The starting design is a helical minibinder of 86 residues that rests its second and third helices against a bacterial UPF0033 domain-containing protein.

Starting design: GPEDEGYIRKLVRMANAHHREVAALPQEEQEARLFEVSTFLVGWIRAQPVSPRLRKRLLKVLRKVLLGFFLKLDDQRAAEDAAAAQ

Target: MKADAILDTLGLYCPMPIVKTAKKIKDLKIGQVLEVISDDEGIKEDMPAWCKRTGNEFLRIEEGEGEYRVYVRKSK

A model of the two together, with the target as the first chain:
């Protein structure tokens, strides 16, 4: 999936992938997509929960080789 | 077991203490401090002489506590930003 920005959070444990997502998404425009790269399995629960709480859109997650690529759209 | 609950209580107590320290910092310093806190607590869990099952549970508890803490900080920042914009 194509993204407007990429955020690398490899090696970071909860809550840091979400903390960095919250900071980075402020730099995006409404409608833009952020790709978040993580090796923290917990991001599968944490990112949808954060999106639901903040009103941003959880799009999808792609898994492979111990890594997760999470796609979020800025809605607010 | 009772010993398992002791580890969990200790973890939660430490996480709450660090939460209060982070919340007292300026917004621009909170991210770096959260990174240090997360790293420290994960390291503490990995060092404990506990079963793999209990260690996995401790990590799950830590995840929920730290995420909940961040969400409260994030809510506070949003409220402060909105007030400052008025």
């Amino acid at each position: 999936m194509k993204a407007d920005a990429i955020l690398d959070t490899l090696g970071l444990y909860c809550p840091m992938p979400i903390v960095k997502t919250a900071k980075k998404i402020k730099d995006l425009k409404i409608g833009q997509v952020l790709e978040v790269i993580s090796d923290d399995e917990g991001i599968k629960e944490d990112m949808p929960a954060w999106c639901k709480r903040t009103g941003n859109e959880f799009l999808r997650i792609e898994e492979g080789e111990g890594e997760y690529r999470v796609y979020v759209r800025k809605s607010k | 077991g009772p010993e398992d609950e002791g580890y969990i209580r200790k973890l939660v107590r430490m996480a709450n203490a660090h939460h209060r320290e982070v919340a007292a910092l300026p917004q621009e310093e909170q991210e770096a401090r959260l990174f240090e806190v997360s790293t420290f607590l994960v390291g503490w869990i990995r060092a404990q002489p506990v079963s793999p099952r209990l260690r996995k549970r401790l990590l799950k508890v830590l995840r929920k506590v730290l995420l909940g803490f961040f969400l409260k900080l994030d809510d506070q920042r949003a409220a402060e930003d909105a007030a400052a914009a008025q």

From helix 2, Glu31 pairs with target Lys20 and Lys23, while Phe35, Ser38 and Val42 follow the target from Leu12 to Met16. From helix 3, Leu66, Leu67 and Phe70 cover a largely nonpolar patch around target Pro15 and Ile18, flanked by salt bridges from Arg63 to target Asp46 and from Asp75 to target Arg53.

All structures and binding effects here are computed, and only experiments could confirm them. Each variant edits the best binder so far, called the reference.

Q: Binder Arg63 touches target Cys14, Gly42 and Asp46, and Leu67 touches target Ile18 and Asp46. What follows from Arg63 to Gln with Leu67 to Phe?

A: Computed binding goes up sharply, and this becomes the reference. Gln63 hydrogen bonds to target Glu45 and Asp46, while Phe67 extends to target Ala49 and Trp50. Binder Arg46 also engages target Tyr13, and binder Lys60 pairs with target Glu45. Fuller packing and new polar contacts may both contribute.

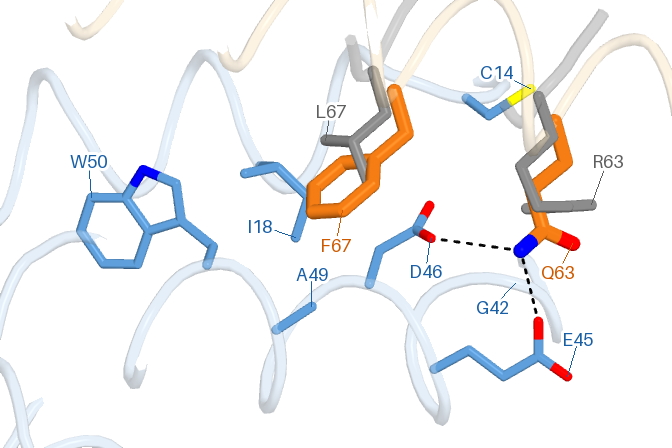
Arg63 to Gln and Leu67 to Phe, old side chains gray and new orange, with target residues including Glu45, Asp46 and Trp50 in blue. In every panel, a dashed line is a polar contact in that particular model; only those that persist from model to model count as bonds in the text.

Q: Binder Glu31 meets target Val19, Lys20 and Lys23, and Val42 rests on target Tyr13. How does Glu31 to Arg with Val42 to Ile fare?

A: The pair is predicted to be severely damaging. No reliable bound arrangement emerges. Arginine may repel the target lysines, though the edits are not separated.

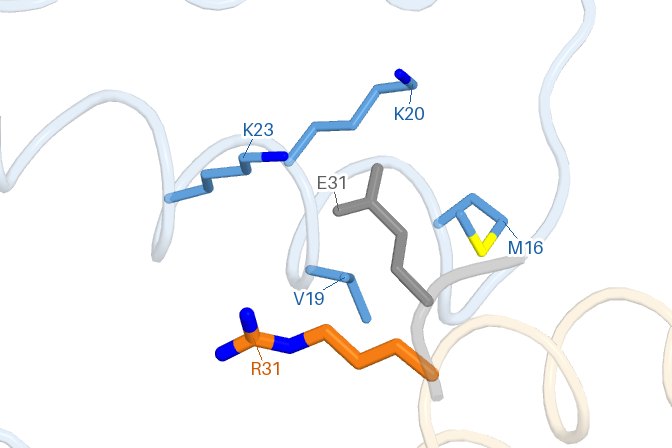
Glu31 to Arg beside target Val19, Lys20 and Lys23.

Q: Binder Phe67 spans target Ile18, Asp46, Ala49 and Trp50. What does Phe67 to Val do?

A: The modelled interface deteriorates greatly. Valine touches only target Pro15 and Asp46, and binder Phe70 loses target Pro15. The short side chain probably cannot fill the ring's space.

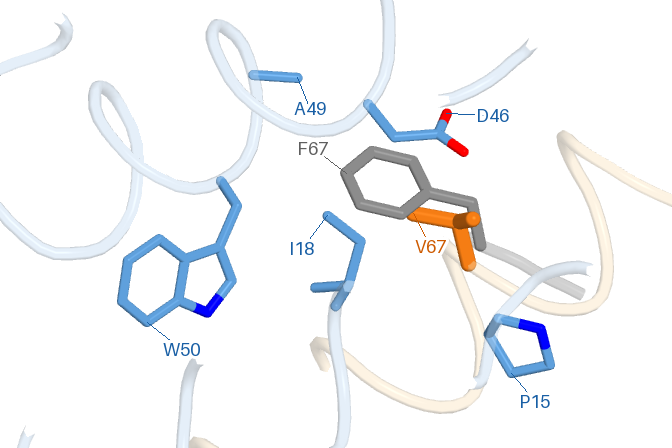
Phe67 to Val among target Pro15, Ile18, Asp46 and Trp50.

Q: Binder Asp75 forms a salt bridge with target Arg53. What about Asp75 to Ala?

A: The edit is predicted to be tolerated, and the reference stays. Alanine makes no lasting contact, so the bridge seems dispensable, perhaps because water competes for these charges.

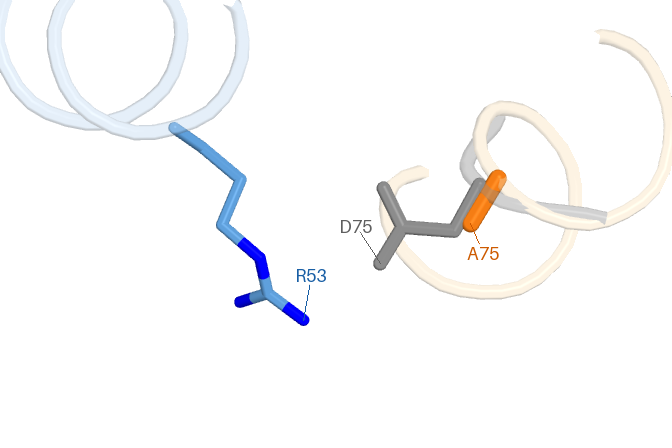
Asp75 to Ala near target Arg53.

Q: Binder Arg46 lies against target Tyr13 and hydrogen bonds to it. What comes of Arg46 to Glu?

A: Computed binding goes down. Glutamate only grazes the tyrosine, and binder Gln63 loses its hydrogen bonds to target Glu45 and Asp46. Arginine's reach and hydrogen bond donors likely suit this spot.

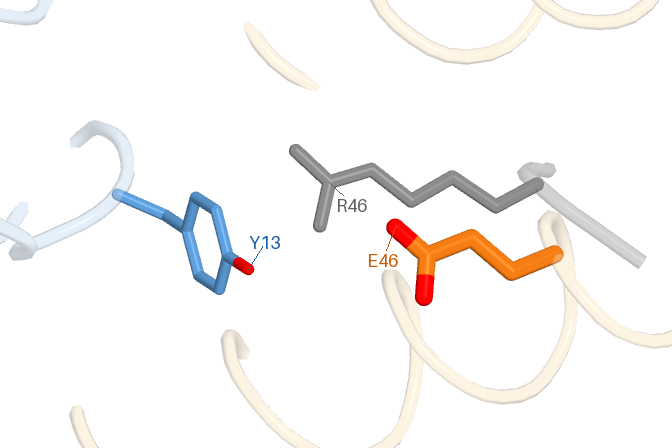
Arg46 to Glu beside target Tyr13.

Q: Binder Leu66 sits against target Cys14 and Pro15. How does Leu66 to Phe turn out?

A: It is predicted to diminish binding. The ring keeps the same partners, but binder Phe70 loses target Pro15, suggesting that bulk here crowds the neighboring packing.

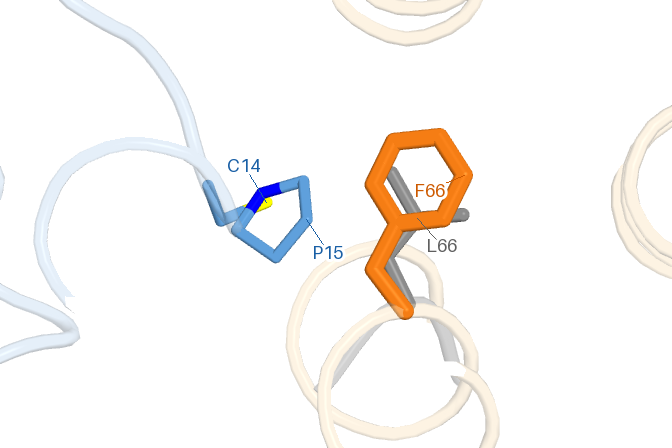
Leu66 to Phe against target Cys14 and Pro15.

Q: Binder Lys64 brushes target Glu45, and Phe70 covers target Pro15, Ile18, Val19 and Ala22. What happens with Lys64 to Gln and Phe70 to Met?

A: The modelled interface deteriorates. Gln64 has no stable partner, Met70 misses target Ala22, and binder Asp74 loses its hydrogen bond to target Trp50. A flexible chain may cover this patch less well than a ring, but either edit could be responsible.

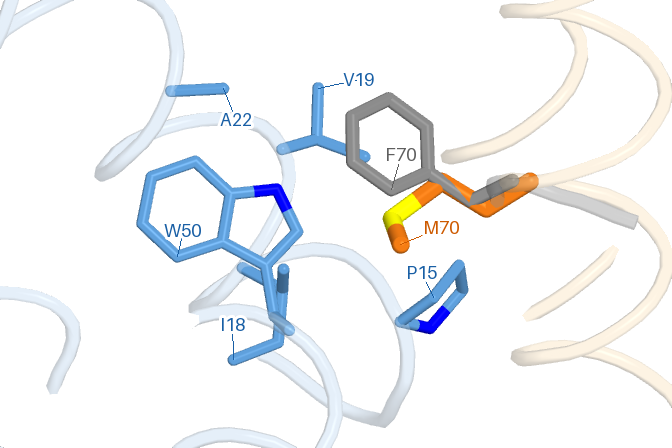
Phe70 to Met among target Pro15, Ile18, Val19 and Ala22.

Q: Binder Gln63 hydrogen bonds to target Glu45 and Asp46, and Phe70 covers the nonpolar patch. What is the effect of Gln63 to Arg with Phe70 to Tyr?

A: Computed binding goes down steeply. Arg63 trades those bonds for a salt bridge to target Asp40, Tyr70 misses target Ala22, and binder Lys60 parts from target Glu45. The new charge pair apparently cannot offset these losses.

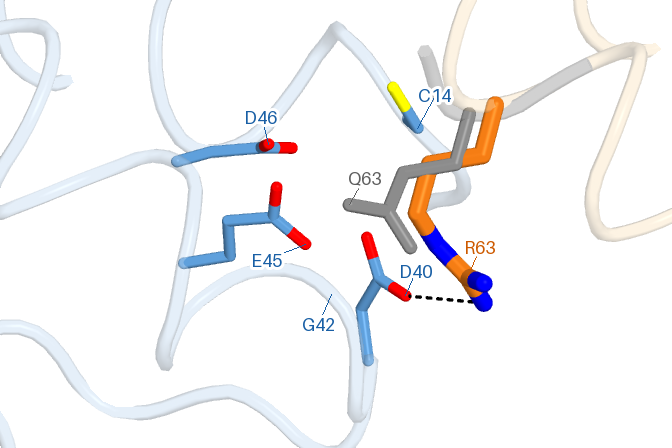
Gln63 to Arg near target Asp40, Glu45 and Asp46.

Q: Binder Arg46 and Asp74 hydrogen bond to target Tyr13 and Trp50, respectively. Where do Arg46 to Tyr and Asp74 to Thr lead?

A: Together they are predicted to be damaging. Tyr46 finds no steady partner, Thr74 only skims target Trp50 and Thr54, and binder Asp81 loses a salt bridge to target Lys26. The cost plausibly comes from the missing polar contacts.

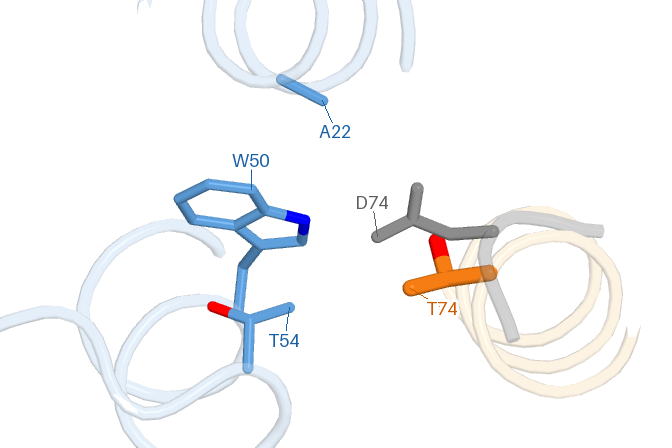
Asp74 to Thr near target Trp50 and Thr54.

Q: Binder Leu66 still contacts target Cys14 and Pro15. What does Leu66 to Ser do?

A: The modelled interface improves greatly, giving a new reference. Serine keeps both partners, and binder Leu34 now reaches target Pro15 and Met16, although binder Ser38 loses its hydrogen bond to the target Cys14 backbone. A small residue probably lets the target loop settle more snugly against the helices.

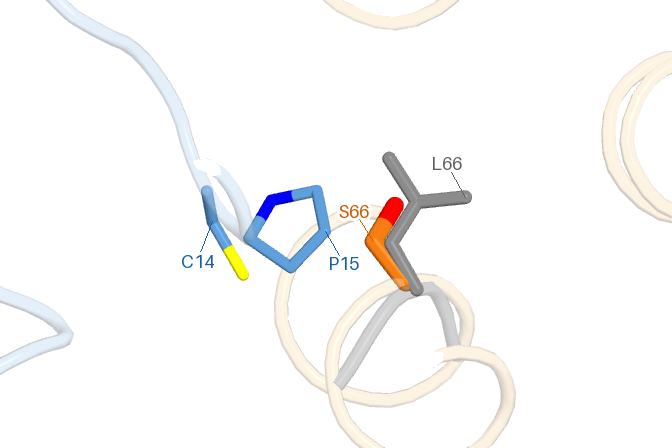
Leu66 to Ser against target Cys14 and Pro15.

Q: Binder Ser66 touches that loop, and Phe67 spans target Ile18, Asp46, Ala49 and Trp50. What about Ser66 to Trp with Phe67 to Leu?

A: This variant is predicted to diminish binding substantially. Trp66 retains only target Pro15, Leu67 only target Asp46, and binder Leu34 loses its packing. This fits crowding at position 66 and underfilling at 67, in unknown shares.

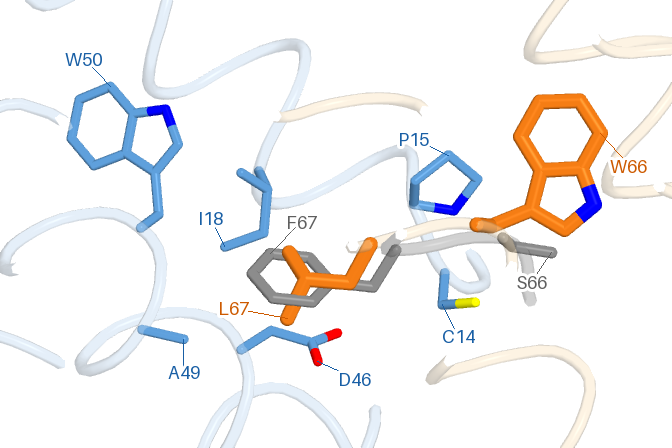
Ser66 to Trp and Phe67 to Leu with target Cys14, Pro15, Asp46 and Trp50.

Q: Binder Leu34 lies on target Pro15 and Met16, and Asp74 hydrogen bonds to target Trp50. How do Leu34 to Trp and Asp74 to Arg fare?

A: Computed binding goes far down, and the binder cannot be placed with confidence. Tryptophan may be too large, and arginine's side chain cannot accept the hydrogen bond, but both explanations are conjecture.

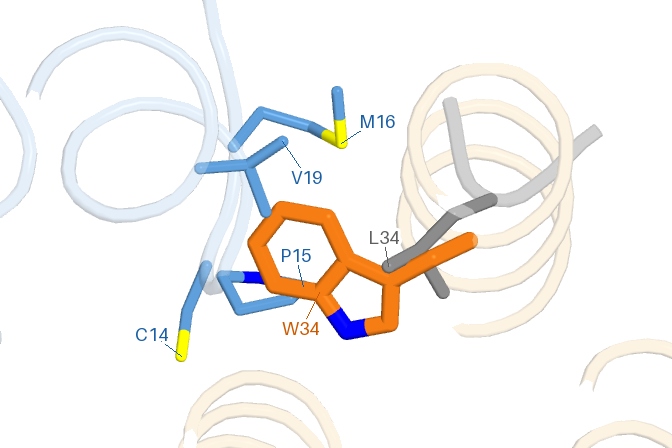
Leu34 to Trp, overlaid on the reference pose, near target Pro15, Met16 and Val19.

Q: Binder Gly43 has no regular target partner, while Phe70 covers the patch from target Pro15 to Ala22. What follows from Gly43 to Asp with Phe70 to Tyr?

A: Computed binding holds about level, so the reference is kept. Asp43 stays unengaged, Tyr70 misses target Ala22, and binder Asp74 loses its bond to target Trp50. Tyrosine's ring seems adequate here, hinting that Arg63 drove the earlier loss, although that variant also had Leu66.

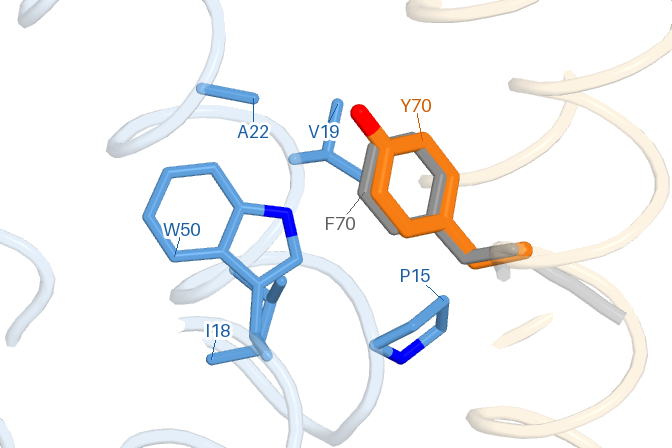
Phe70 to Tyr among target Pro15, Ile18, Val19 and Ala22.

Q: Binder Phe35 rests on target Leu12 and Met16, and Lys72 has no lasting contact. What comes of Phe35 to Gln with Lys72 to Arg?

A: The pair is predicted to be tolerated, without replacing the reference. Gln35 touches the same target residues as the ring, and Arg72 remains unpaired.

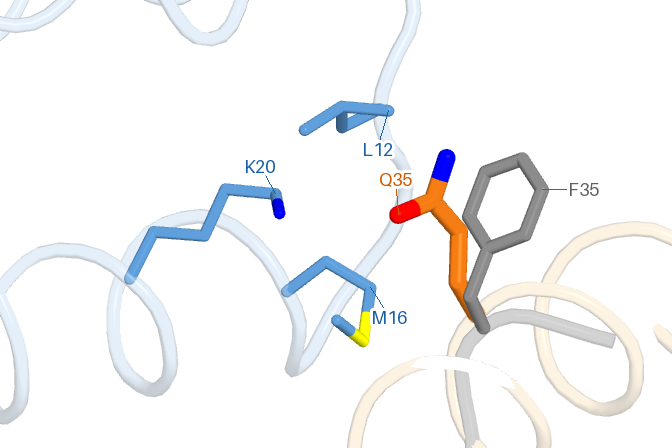
Phe35 to Gln beside target Leu12, Met16 and Lys20.

Q: And what of Phe35 to Gln alone, at that contact with target Leu12 and Met16?

A: Predicted binding is essentially unchanged, and the reference stands. Glutamine keeps both partners, and binder Thr39 meets target Tyr13. This position apparently needs no aromatic ring.

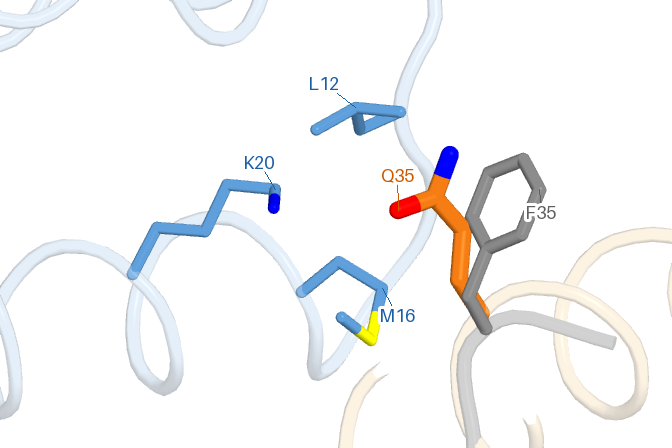
Phe35 to Gln with target Leu12, Met16 and Lys20.

Q: Between them, binder Phe67 and Phe70 cover target Pro15, Ile18, Val19, Ala22, Asp46, Ala49 and Trp50. What happens with Phe67 to Tyr and Phe70 to Val?

A: The modelled interface deteriorates. Tyr67 hydrogen bonds to the backbone of target Ala49 and Trp50, but Val70 keeps only target Pro15, and neither reaches target Ile18. Lost nonpolar coverage likely outweighs the added bonds.

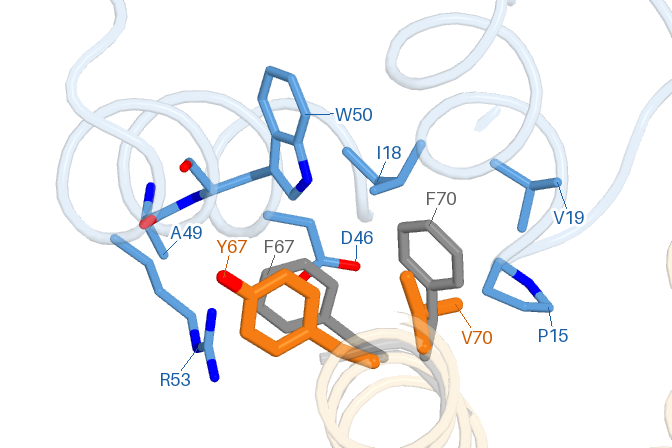
Phe67 to Tyr and Phe70 to Val with target Pro15, Ile18, Ala49 and Trp50.

Q: Binder Glu21, on helix 1, makes no consistent target contact, and Phe70 sits on the nonpolar patch. How does Glu21 to Lys with Phe70 to Tyr turn out?

A: Computed binding hardly moves, and neither edit is kept. Lys21 finds no partner, while Tyr70 holds target Pro15, Ile18 and Val19, again suggesting that either ring can serve.

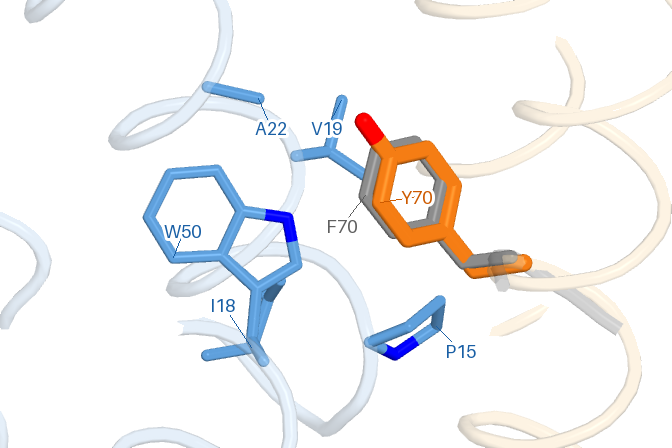
Phe70 to Tyr beside target Pro15, Ile18, Val19 and Ala22.

Q: Binder Phe35 contacts target Leu12 and Met16, and Asp74 hydrogen bonds to target Trp50. What do Phe35 to Gln and Asp74 to Glu do together?

A: They are predicted to boost binding, and both enter the reference. Gln35 keeps the ring's partners, binder Thr39 meets target Tyr13, and Glu74 now lies against target Trp50 while preserving the hydrogen bond. Since Gln35 alone is neutral, glutamate's extra length is the likely source, though the edits may cooperate.

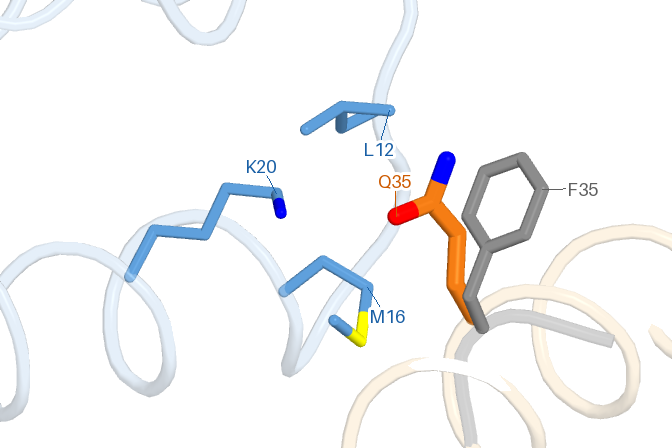
Phe35 to Gln near target Leu12, Met16 and Lys20.

Q: Binder Val42 leans on target Tyr13. What is the effect of Val42 to Phe?

A: The edit is predicted to be tolerated, and the reference remains. Phe42 still touches the tyrosine, and binder Glu31 and Gln35 add contacts with target Lys20, but binder Arg46 lets go of target Tyr13. Gains and losses may cancel.

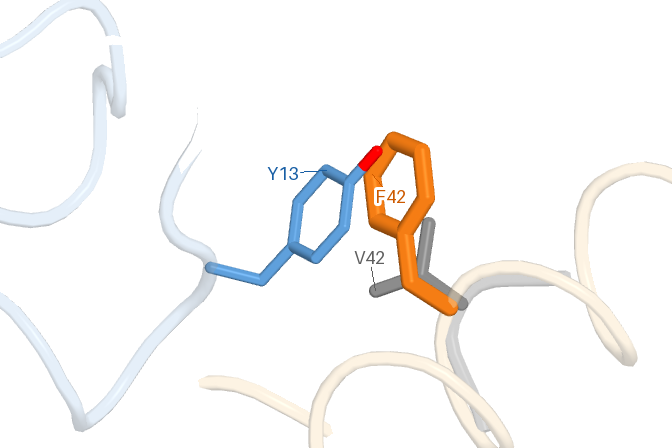
Val42 to Phe beside target Tyr13.

The best design overall carries Phe35 to Gln, Arg63 to Gln, Leu66 to Ser, Leu67 to Phe and Asp74 to Glu. Its interface is confidently modelled, and it is predicted to bind far better than the start.

Final design: GPEDEGYIRKLVRMANAHHREVAALPQEEQEARLQEVSTFLVGWIRAQPVSPRLRKRLLKVLQKVSFGFFLKLEDQRAAEDAAAAQ

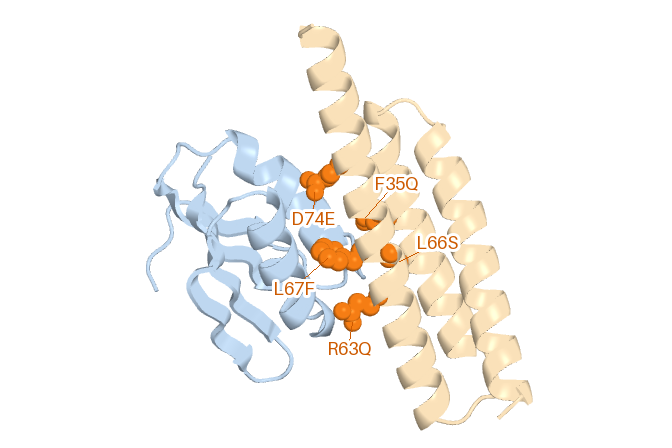
The final complex, with the target pale blue, the binder pale orange and side chains that differ from the start as orange spheres.

The predictions favor a binder with aromatic rings at the center of helix 3: phenylalanine at 67, reaching from target Ile18 to Trp50, and phenylalanine or possibly tyrosine at 70, over target Pro15, Ile18 and Val19. Beside them they favor a small residue at 66, such as serine, which appears to let binder Leu34 join the packing.

Around this center, the favored binder has glutamine at 63 for target Glu45 and Asp46, arginine at 46 for target Tyr13, glutamate at 74 for target Trp50, and glutamate at 31 facing the target lysines. The evidence for 31, 63 and 74 comes from paired edits and is less direct. Binder positions 35, 42 and 75 allow some latitude. The predictions argue against bulk at 66, smaller aliphatic side chains at 67 and a negative charge at 46, and more tentatively against losing the ring at 70, enlarging 34, or placing arginine at 31, 63 or 74.